# Fitting a nanobody to a NIPSNAP family protein

The target, a NIPSNAP family protein from Aetokthonos hydrillicola: MKYFATVWSNYDSNHTALLARFQNHTLQIWEKHGIRQAGFWTTLIGESNQQLTYMLAWDSMADREERWNAFLADPEWIAIRNETEKNGQLVRNISNSLLAPTAFSSVK

The starting binder, a nanobody: EVKLVESGGGLVQPGGSLRLSCAASGSINSFGNIGWYRQTPGKQRDLVADITRYGRIYYGDSVKGRFTISRDNTKNTVYLQMNSLKPEDTAVYYCYGYILAKGDYWGQGTQVTVSS

Predicted structure:
């Protein structure tokens, strides 16, 4: 594993719905495409206690492009996203970074 | 505890073939991804191939068309058929598995040497 993407999002009063979608749908759909998480965290101290931070692991930029685009085009995902967001977005803001681990990182 | 054990490595001439096997001590259906990485000294491990629980297969660019990954769920085993081997394929080959919410699992590695 050469790269990590960090993603965090603020969510409104619907943070329970976002977490439920990850647990019940998104993580299983990611397994379909071989998309691996490296961790999920809620925020105890920070800008918002409704902020979710997670990391995904990729073997290369090409690996990320292939698997992520397949996920985004997956009809199962599109149906779940549309249904869960029919009354409004679950994710208000997204920040995303692509990271390379250092040689001393415990996660590589 | 899940363990991954590789076998089938060895010395082969250029143009030859080898088949690697990876036996899992538990059900391989627990893995969201299972497959193979390889490493030469001083370099990072590179993806060779993986197969998802749902049967999607991904190959590294340098092995596409020459290597084939497959799985046998009844034997809890993943295979890597390596054809048209080149000296550049010389590496330690590691079985790798990922389990959602548990993380990464690595075998101990098996040496493949392609040399005349």
């Amino acid at each position: 594993m050469k790269y990590f993407a960090t993603v965090w999002s603020n969510y409104d009063s619907n943070h329970t719905a976002l977490l439920a979608r990850f647990q019940n749908h998104t993580l299983q759909i990611w397994e379909k495409h071989g998309i691996r998480q490296a961790g999920f965290w809620t925020t105890l101290i920070g800008e918002s206690n409704q902020q979710l931070t997670y990391m995904l692991a990729w073997d290369s930029m090409a690996d990320r492009e292939e698997r992520w685009n397949a996920f985004l085009a997956d009809p199962e995902w599109i149906a779940i996203r549309n249904e869960t967001e029919k009354n409004g977005q679950l994710v208000r803001n997204i920040s995303n970074s692509l990271l390379a681990p250092t040689a001393f990182s415990s996660v590589k | 505890e899940v363990k991954l054990v590789e076998s089938g490595g060895g010395l082969v001439q250029p143009g030859g073939s080898l088949r690697l096997s990876c036996a899992a001590s538990g059900s391989i259906n627990s893995f969201g991804n299972i497959g193979w990485y390889r490493q030469t000294p001083g370099k990072q491990r590179d993806l060779v191939a993986d197969i998802t629980r749902y049967g999607r297969i991904y190959y590294g660019d340098s092995v596409k068309g020459r290597f084939t990954i497959s799985r046998d769920n009844t034997k809890n085993t993943v295979y890597l058929q390596m054809n048209s081997l080149k000296p550049e394929d010389t590496a330690v080959y590691y079985c790798y598995g990922y389990i959602l919410a548990k993380g990464d699992y690595w075998g101990q590695g098996t040496q493949v040497t392609v040399s005349s």

The target site combines helical residues (including Leu27, Gln28, Glu31 to His33, Asp63, Glu66 and Arg67) with loop residues (including Gly34 to Gln37 and Asp59). The nanobody meets it with its CDR2 and CDR3 loops, the end of CDR1 and part of its framework. Numbering is sequential along each chain, without an antibody scheme.

All structures and binding effects here are a model's plausible guesses, not measurements. Each trial changes the binder of the best design so far and is compared with that design.

## CDR2 and its neighbors

Q: Trial 1 is G32R/D50Q. Gly32 in CDR1 grazes target Glu31, while Asp50 in CDR2 forms a salt bridge with target Arg67 near the like-charged Asp59. What happens?

A: Predicted binding is far weaker, with no reliable pose. Glutamine gives up the salt bridge, and arginine may not fit where glycine sat, but either could be responsible.

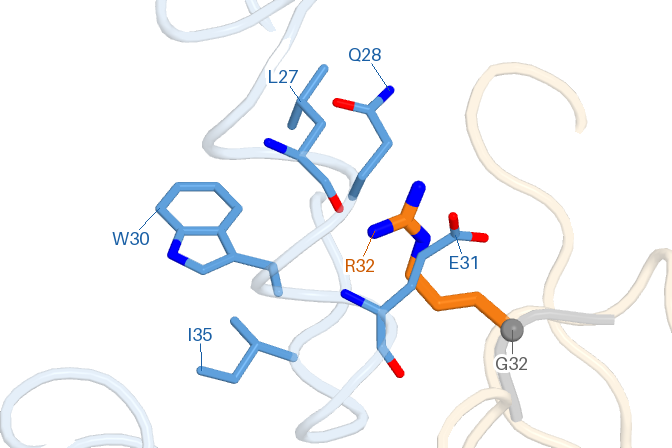
G32R overlaid on the earlier pose near target Leu27, Trp30 and Glu31, with old side chains gray, new ones orange and target residues blue. Here and below, any dashes link polar atoms that lie close in one sampled model; the description keeps to bonds found in a majority of the models.

Q: Trial 2 makes Y58R/Y98F. Tyr58 in CDR2 lies against target Glu66 and Arg67 and hydrogen-bonds to the His33 backbone. Tyr98 in CDR3 rests on target Arg36 and hydrogen-bonds to the Gln37 backbone. How does the pair fare?

A: It scores below the starting design. Arg58 gains a salt bridge with target Asp63 but sits near the positive Arg67, and Phe98 keeps only the Arg36 packing. Repulsion and lost hydrogen bonds may outweigh the new bridge.

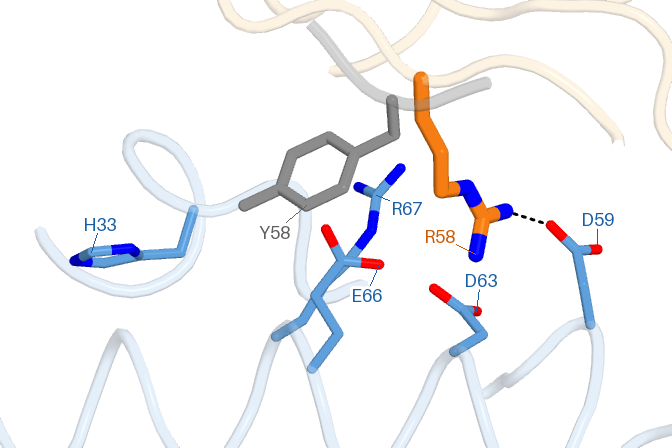
Y58R beside target Asp63, Glu66 and Arg67.

Q: Trial 3, D50G/R56I, replaces Asp50, the partner of target Arg67, and Arg56 in CDR2, which touches target His33 near the like-charged Lys32. What follows?

A: The score is about level, and the starting design stays. The binder adopts a different pose, however, with Ile56 against target Ala79, Ile80 and Glu83 and Gly50 making no lasting contact. The tie therefore does not show that Asp50 is dispensable at the original site.

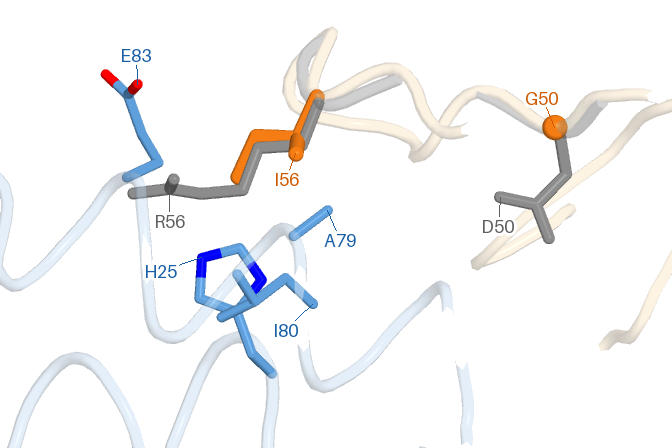
D50G/R56I near target Ala79, Ile80 and Glu83, with the old binder overlaid on the new pose.

Q: In trial 4, N33W/Y58N, Asn33 in CDR1 starts against target Gly34 and Arg36, hydrogen-bonded to the Gly34 backbone, and Tyr58 against target Glu66 and Arg67. What is the effect?

A: The calculation strongly disfavors it and finds no dependable pose. Tryptophan may crowd the target loop, while asparagine cannot cover the surface that the tyrosine ring does.

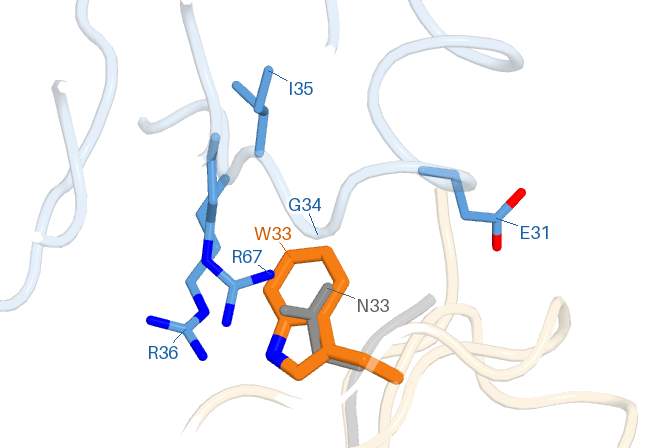
N33W beside target Gly34, Ile35 and Arg36.

## CDR3 and the edges of the site

Q: Trial 5 combines R56I/Y98R. Arg56 touches target His33, and Tyr98 lies on target Arg36. How does it compare?

A: It is predicted to destabilize the complex greatly, leaving the pose uncertain. Arg98 would put a positive charge against target Arg36, making it the likelier cause.

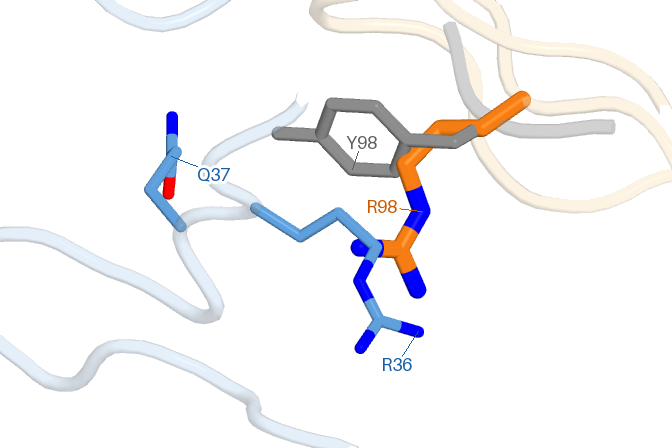
Y98R beside target Arg36 and Gln37.

Q: Trial 6 is D104S alone. Asp104 in CDR3 has no lasting contact with the target. What does serine do?

A: Predicted binding is essentially unchanged, and the change is not kept. Ser104 makes no stable contact either, so this charge seems to matter little.

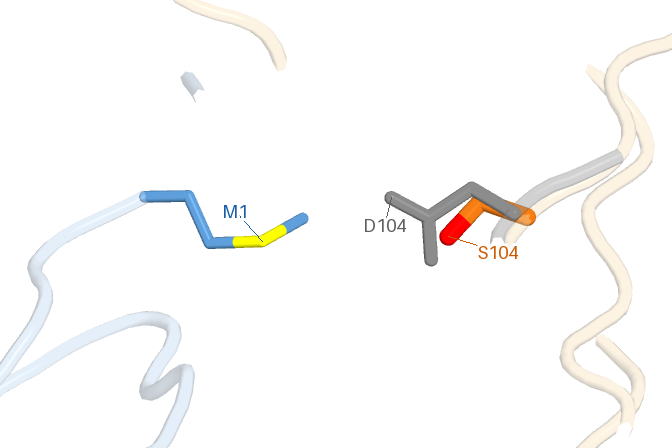
D104S with target Met1.

Q: Trial 7 tries Y54R/K102E. Tyr54 in CDR2 leans on target Glu31 and Lys32, while Lys102 in CDR3 has no regular partner. What results?

A: The pair scores far below the starting design, with no trustworthy pose. Arg54 might attract target Glu31, but it would also face Lys32 and forfeit the ring's packing. The contacts do not reveal what Glu102 contributes.

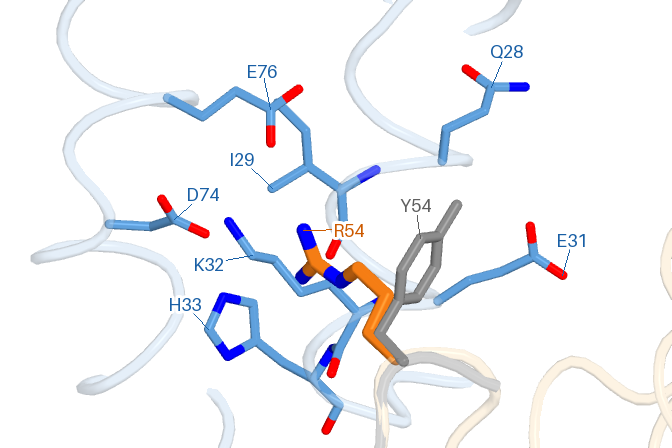
Y54R overlaid on the earlier pose near target Glu31, Lys32 and His33.

Q: Trial 8 is Y58L/L100I. Tyr58 covers target Glu66 and Arg67, and Leu100 in CDR3 nestles against target Leu27, Glu31 and Gln37. What is the outcome?

A: Predicted binding is weaker, and the pose is unresolved. Leu58 lacks both ring and hydroxyl, and isoleucine branches closer to the backbone than leucine, so either may fit less well.

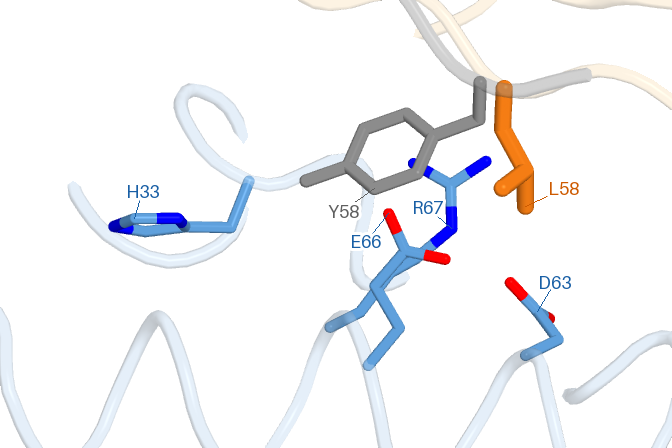
Y58L beside target His33, Glu66 and Arg67.

Q: Trial 9 pairs Y98F/D104S. Tyr98 contacts target Arg36 and the Gln37 backbone, while Asp104 has no lasting partner. How do they do together?

A: They are heavily disfavored by the calculation, and no convincing pose emerges. D104S alone was neutral, which points to Y98F: without its hydroxyl, this ring may hold too little. That remains an inference, since Phe98 kept a pose in trial 2.

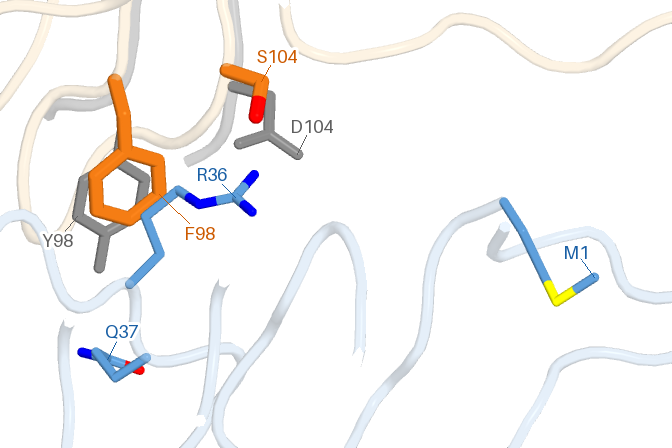
Y98F/D104S with target Met1, Arg36 and Gln37.

## Facing target Leu27 to Gln37

Q: Trial 10 makes Y54W/A101Y. Tyr54 rests on target Glu31 and Lys32, and Ala101 in CDR3 only brushes target Gln37. What happens?

A: The pair is predicted to stabilize the complex and becomes the best design so far. Trp54 lies on the same residues, while Tyr101 reaches target Leu27 and hydrogen-bonds to Gln28. Larger rings probably cover more of this helix, including the hydrocarbon stretches of its charged side chains, though the credit cannot be divided.

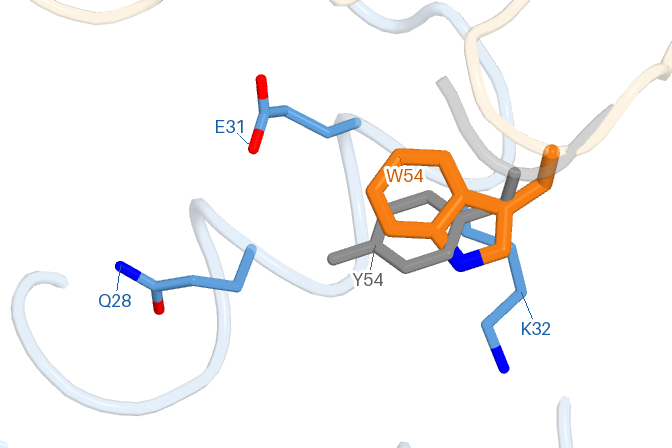
Y54W beside target Gln28, Glu31 and Lys32.

Q: Trial 11 applies Y98V/L100M to that design. Tyr98 contacts target Arg36 and Gln37, and Leu100 meets target Leu27 and Glu31. How does it score?

A: Far below the best design so far, and without a reliable pose. Valine is probably too short to cover target Arg36, and flexible methionine may fit less snugly than leucine.

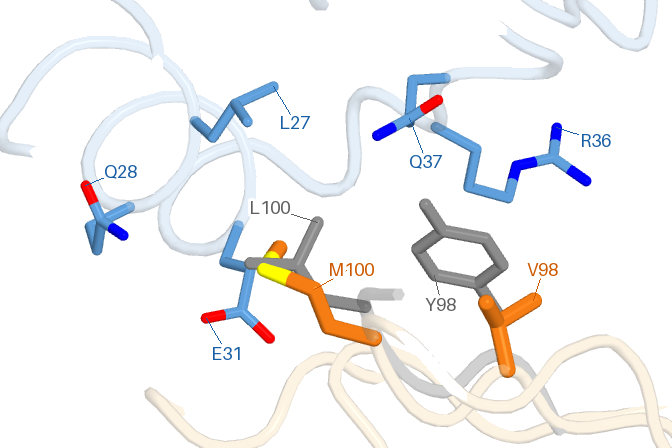
Y98V/L100M overlaid on the earlier pose near target Leu27, Glu31, Arg36 and Gln37.

Q: Trial 12 is R56I/Y98W. Arg56 touches target His33, and Tyr98 lies on target Arg36, hydrogen-bonded to the Gln37 backbone. What follows?

A: Predicted binding is stronger, and both changes are carried forward. Ile56 settles against target Lys32 with no positive charge to repel it. Trp98 stays on target Arg36 without the hydrogen bond, so its broader ring may supply compensation that phenylalanine could not. Neither change is isolated here.

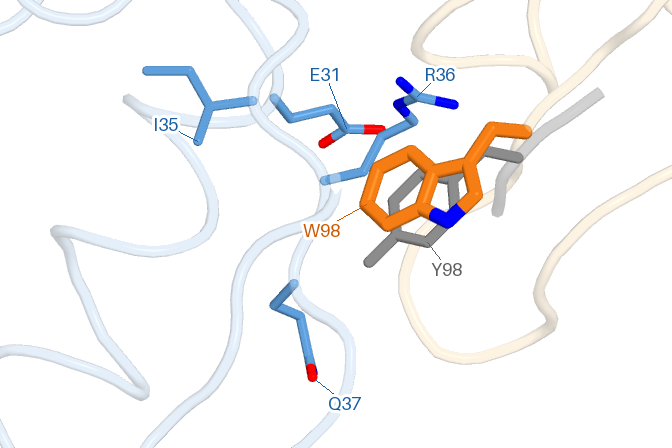
Y98W beside target Ile35, Arg36 and Gln37.

Q: Trial 13 is T52E alone. Thr52 in CDR2 sits against target Lys32 and hydrogen-bonds to its backbone. What does glutamate do?

A: It is predicted to destabilize the complex severely, with no dependable pose. Although its charge complements lysine, glutamate cannot donate a hydrogen bond as threonine does, and it is probably too long for this close approach.

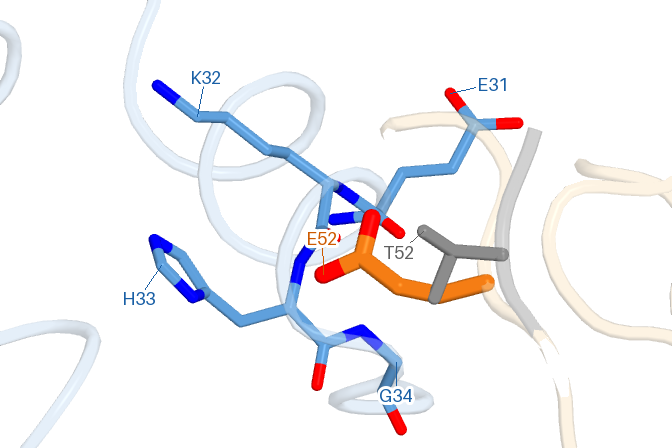
T52E overlaid on the earlier pose near target Lys32, His33 and Gly34.

Q: Trial 14 is N33P. By now, Asn33 makes only glancing contact with target Gly34 and Arg36. How does proline compare?

A: The calculation favors it, making this the best design so far. Pro33 packs against both residues, and binder Asp50 no longer sits close to the like-charged target Asp59. A compact, rigid ring may fit where tryptophan seemed too bulky, and may also steady CDR1.

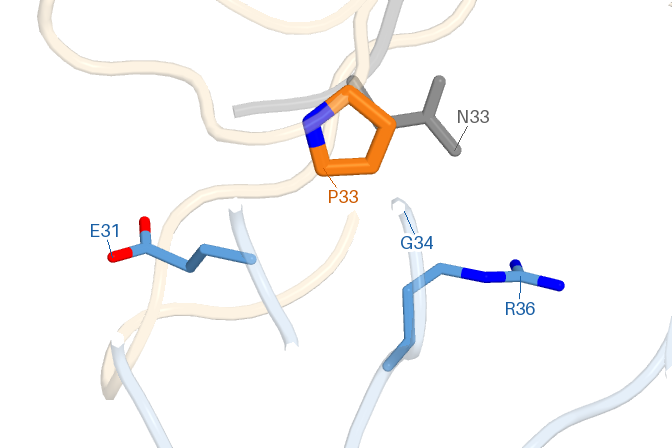
N33P beside target Glu31, Gly34 and Arg36.

## Around target Arg36 and Lys32

Q: Trial 15 makes Y96F/L100F. Tyr96, at the base of CDR3, both touches and hydrogen-bonds to target Arg36. Leu100 meets target Leu27 and Glu31. What is the effect?

A: Predicted binding is much weaker. Phe96 keeps the packing but loses the hydrogen bond, Phe100 touches only target Leu27, and binder Tyr101 loses its hold on Leu27. The missing hydroxyl and a bulky ring disturbing its neighbor could both contribute.

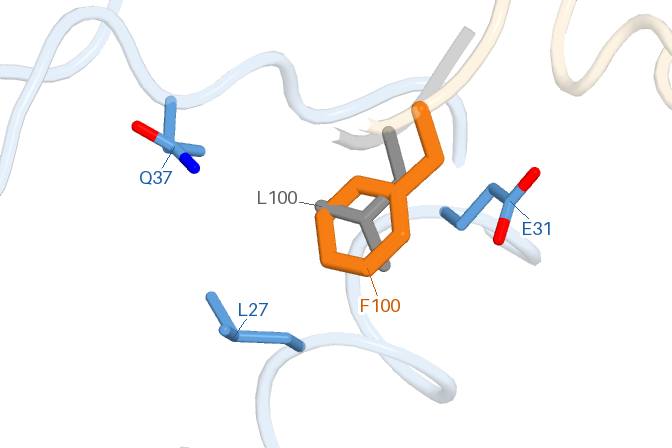
L100F beside target Leu27, Glu31 and Gln37.

Q: Trial 16 tries D50A/T52L. Asp50 pairs with target Arg67, and Thr52 hydrogen-bonds to the backbone of target Lys32. What results?

A: The pair is strongly disfavored by the calculation, and the pose is uncertain. Neither new side chain can make those polar contacts, and leucine, like glutamate, may be too large at position 52.

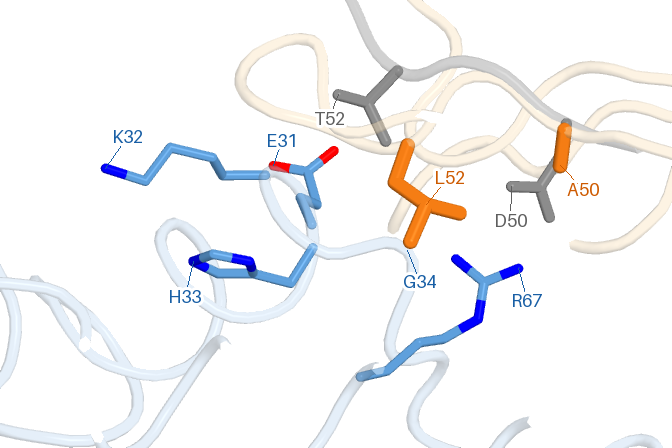
D50A/T52L overlaid on the earlier pose near target Lys32, His33 and Arg67.

Q: Trial 17 is I56V/W98L. Ile56 rests on target Lys32, and Trp98 now spans target Arg36 and Gln37. How does it fare?

A: It scores below the best design so far and is not kept. Val56 only skims target Lys32 and His33, Leu98 reaches just Arg36, and binder Pro33 loses its Arg36 contact. The backbone of binder Gly32 gains a hydrogen bond to target Glu31, apparently too little to repay the lost packing.

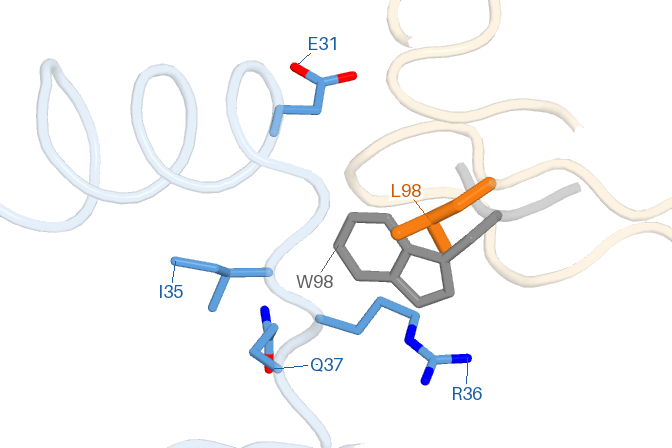
W98L beside target Ile35, Arg36 and Gln37.

## What this target wants

The best design overall comes from trial 14 and carries N33P/Y54W/R56I/Y98W/A101Y. It scores far above the start, and its interface is modelled with confidence.

Its sequence: EVKLVESGGGLVQPGGSLRLSCAASGSINSFGPIGWYRQTPGKQRDLVADITRWGIIYYGDSVKGRFTISRDNTKNTVYLQMNSLKPEDTAVYYCYGWILYKGDYWGQGTQVTVSS

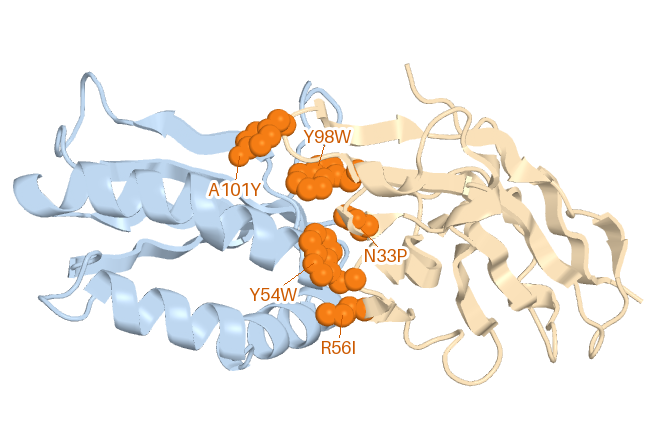
The final complex, with the target pale blue, the binder pale orange and side chains that differ from the start as orange spheres.

The predictions favor surrounding target Arg36 with rings: compact proline at binder position 33, tyrosine with its hydroxyl at 96, and broad tryptophan at 98. Along the target helix from Leu27 to Lys32, they favor hydrophobic coverage from binder Trp54, Ile56, Leu100 and Tyr101.

The favored design also keeps binder Thr52, a small hydrogen-bond donor, at the target Lys32 backbone, Asp50 paired with target Arg67, and the Tyr58 ring across target Asp63, Glu66 and Arg67. Binder Arg53 pairs with target Glu31, and framework Tyr37 and Leu47 meet target Asp59, though these were never varied.

Most changes came in pairs, so individual preferences are tentative. The predictions argue against arginine at binder positions 54, 58 and 98, which face positive target residues, and against larger side chains at 52, great bulk at 33, smaller side chains at 98, and replacing Leu100. Even on this highly charged site, they favor close packing and well-placed hydrogen bonds over added charge.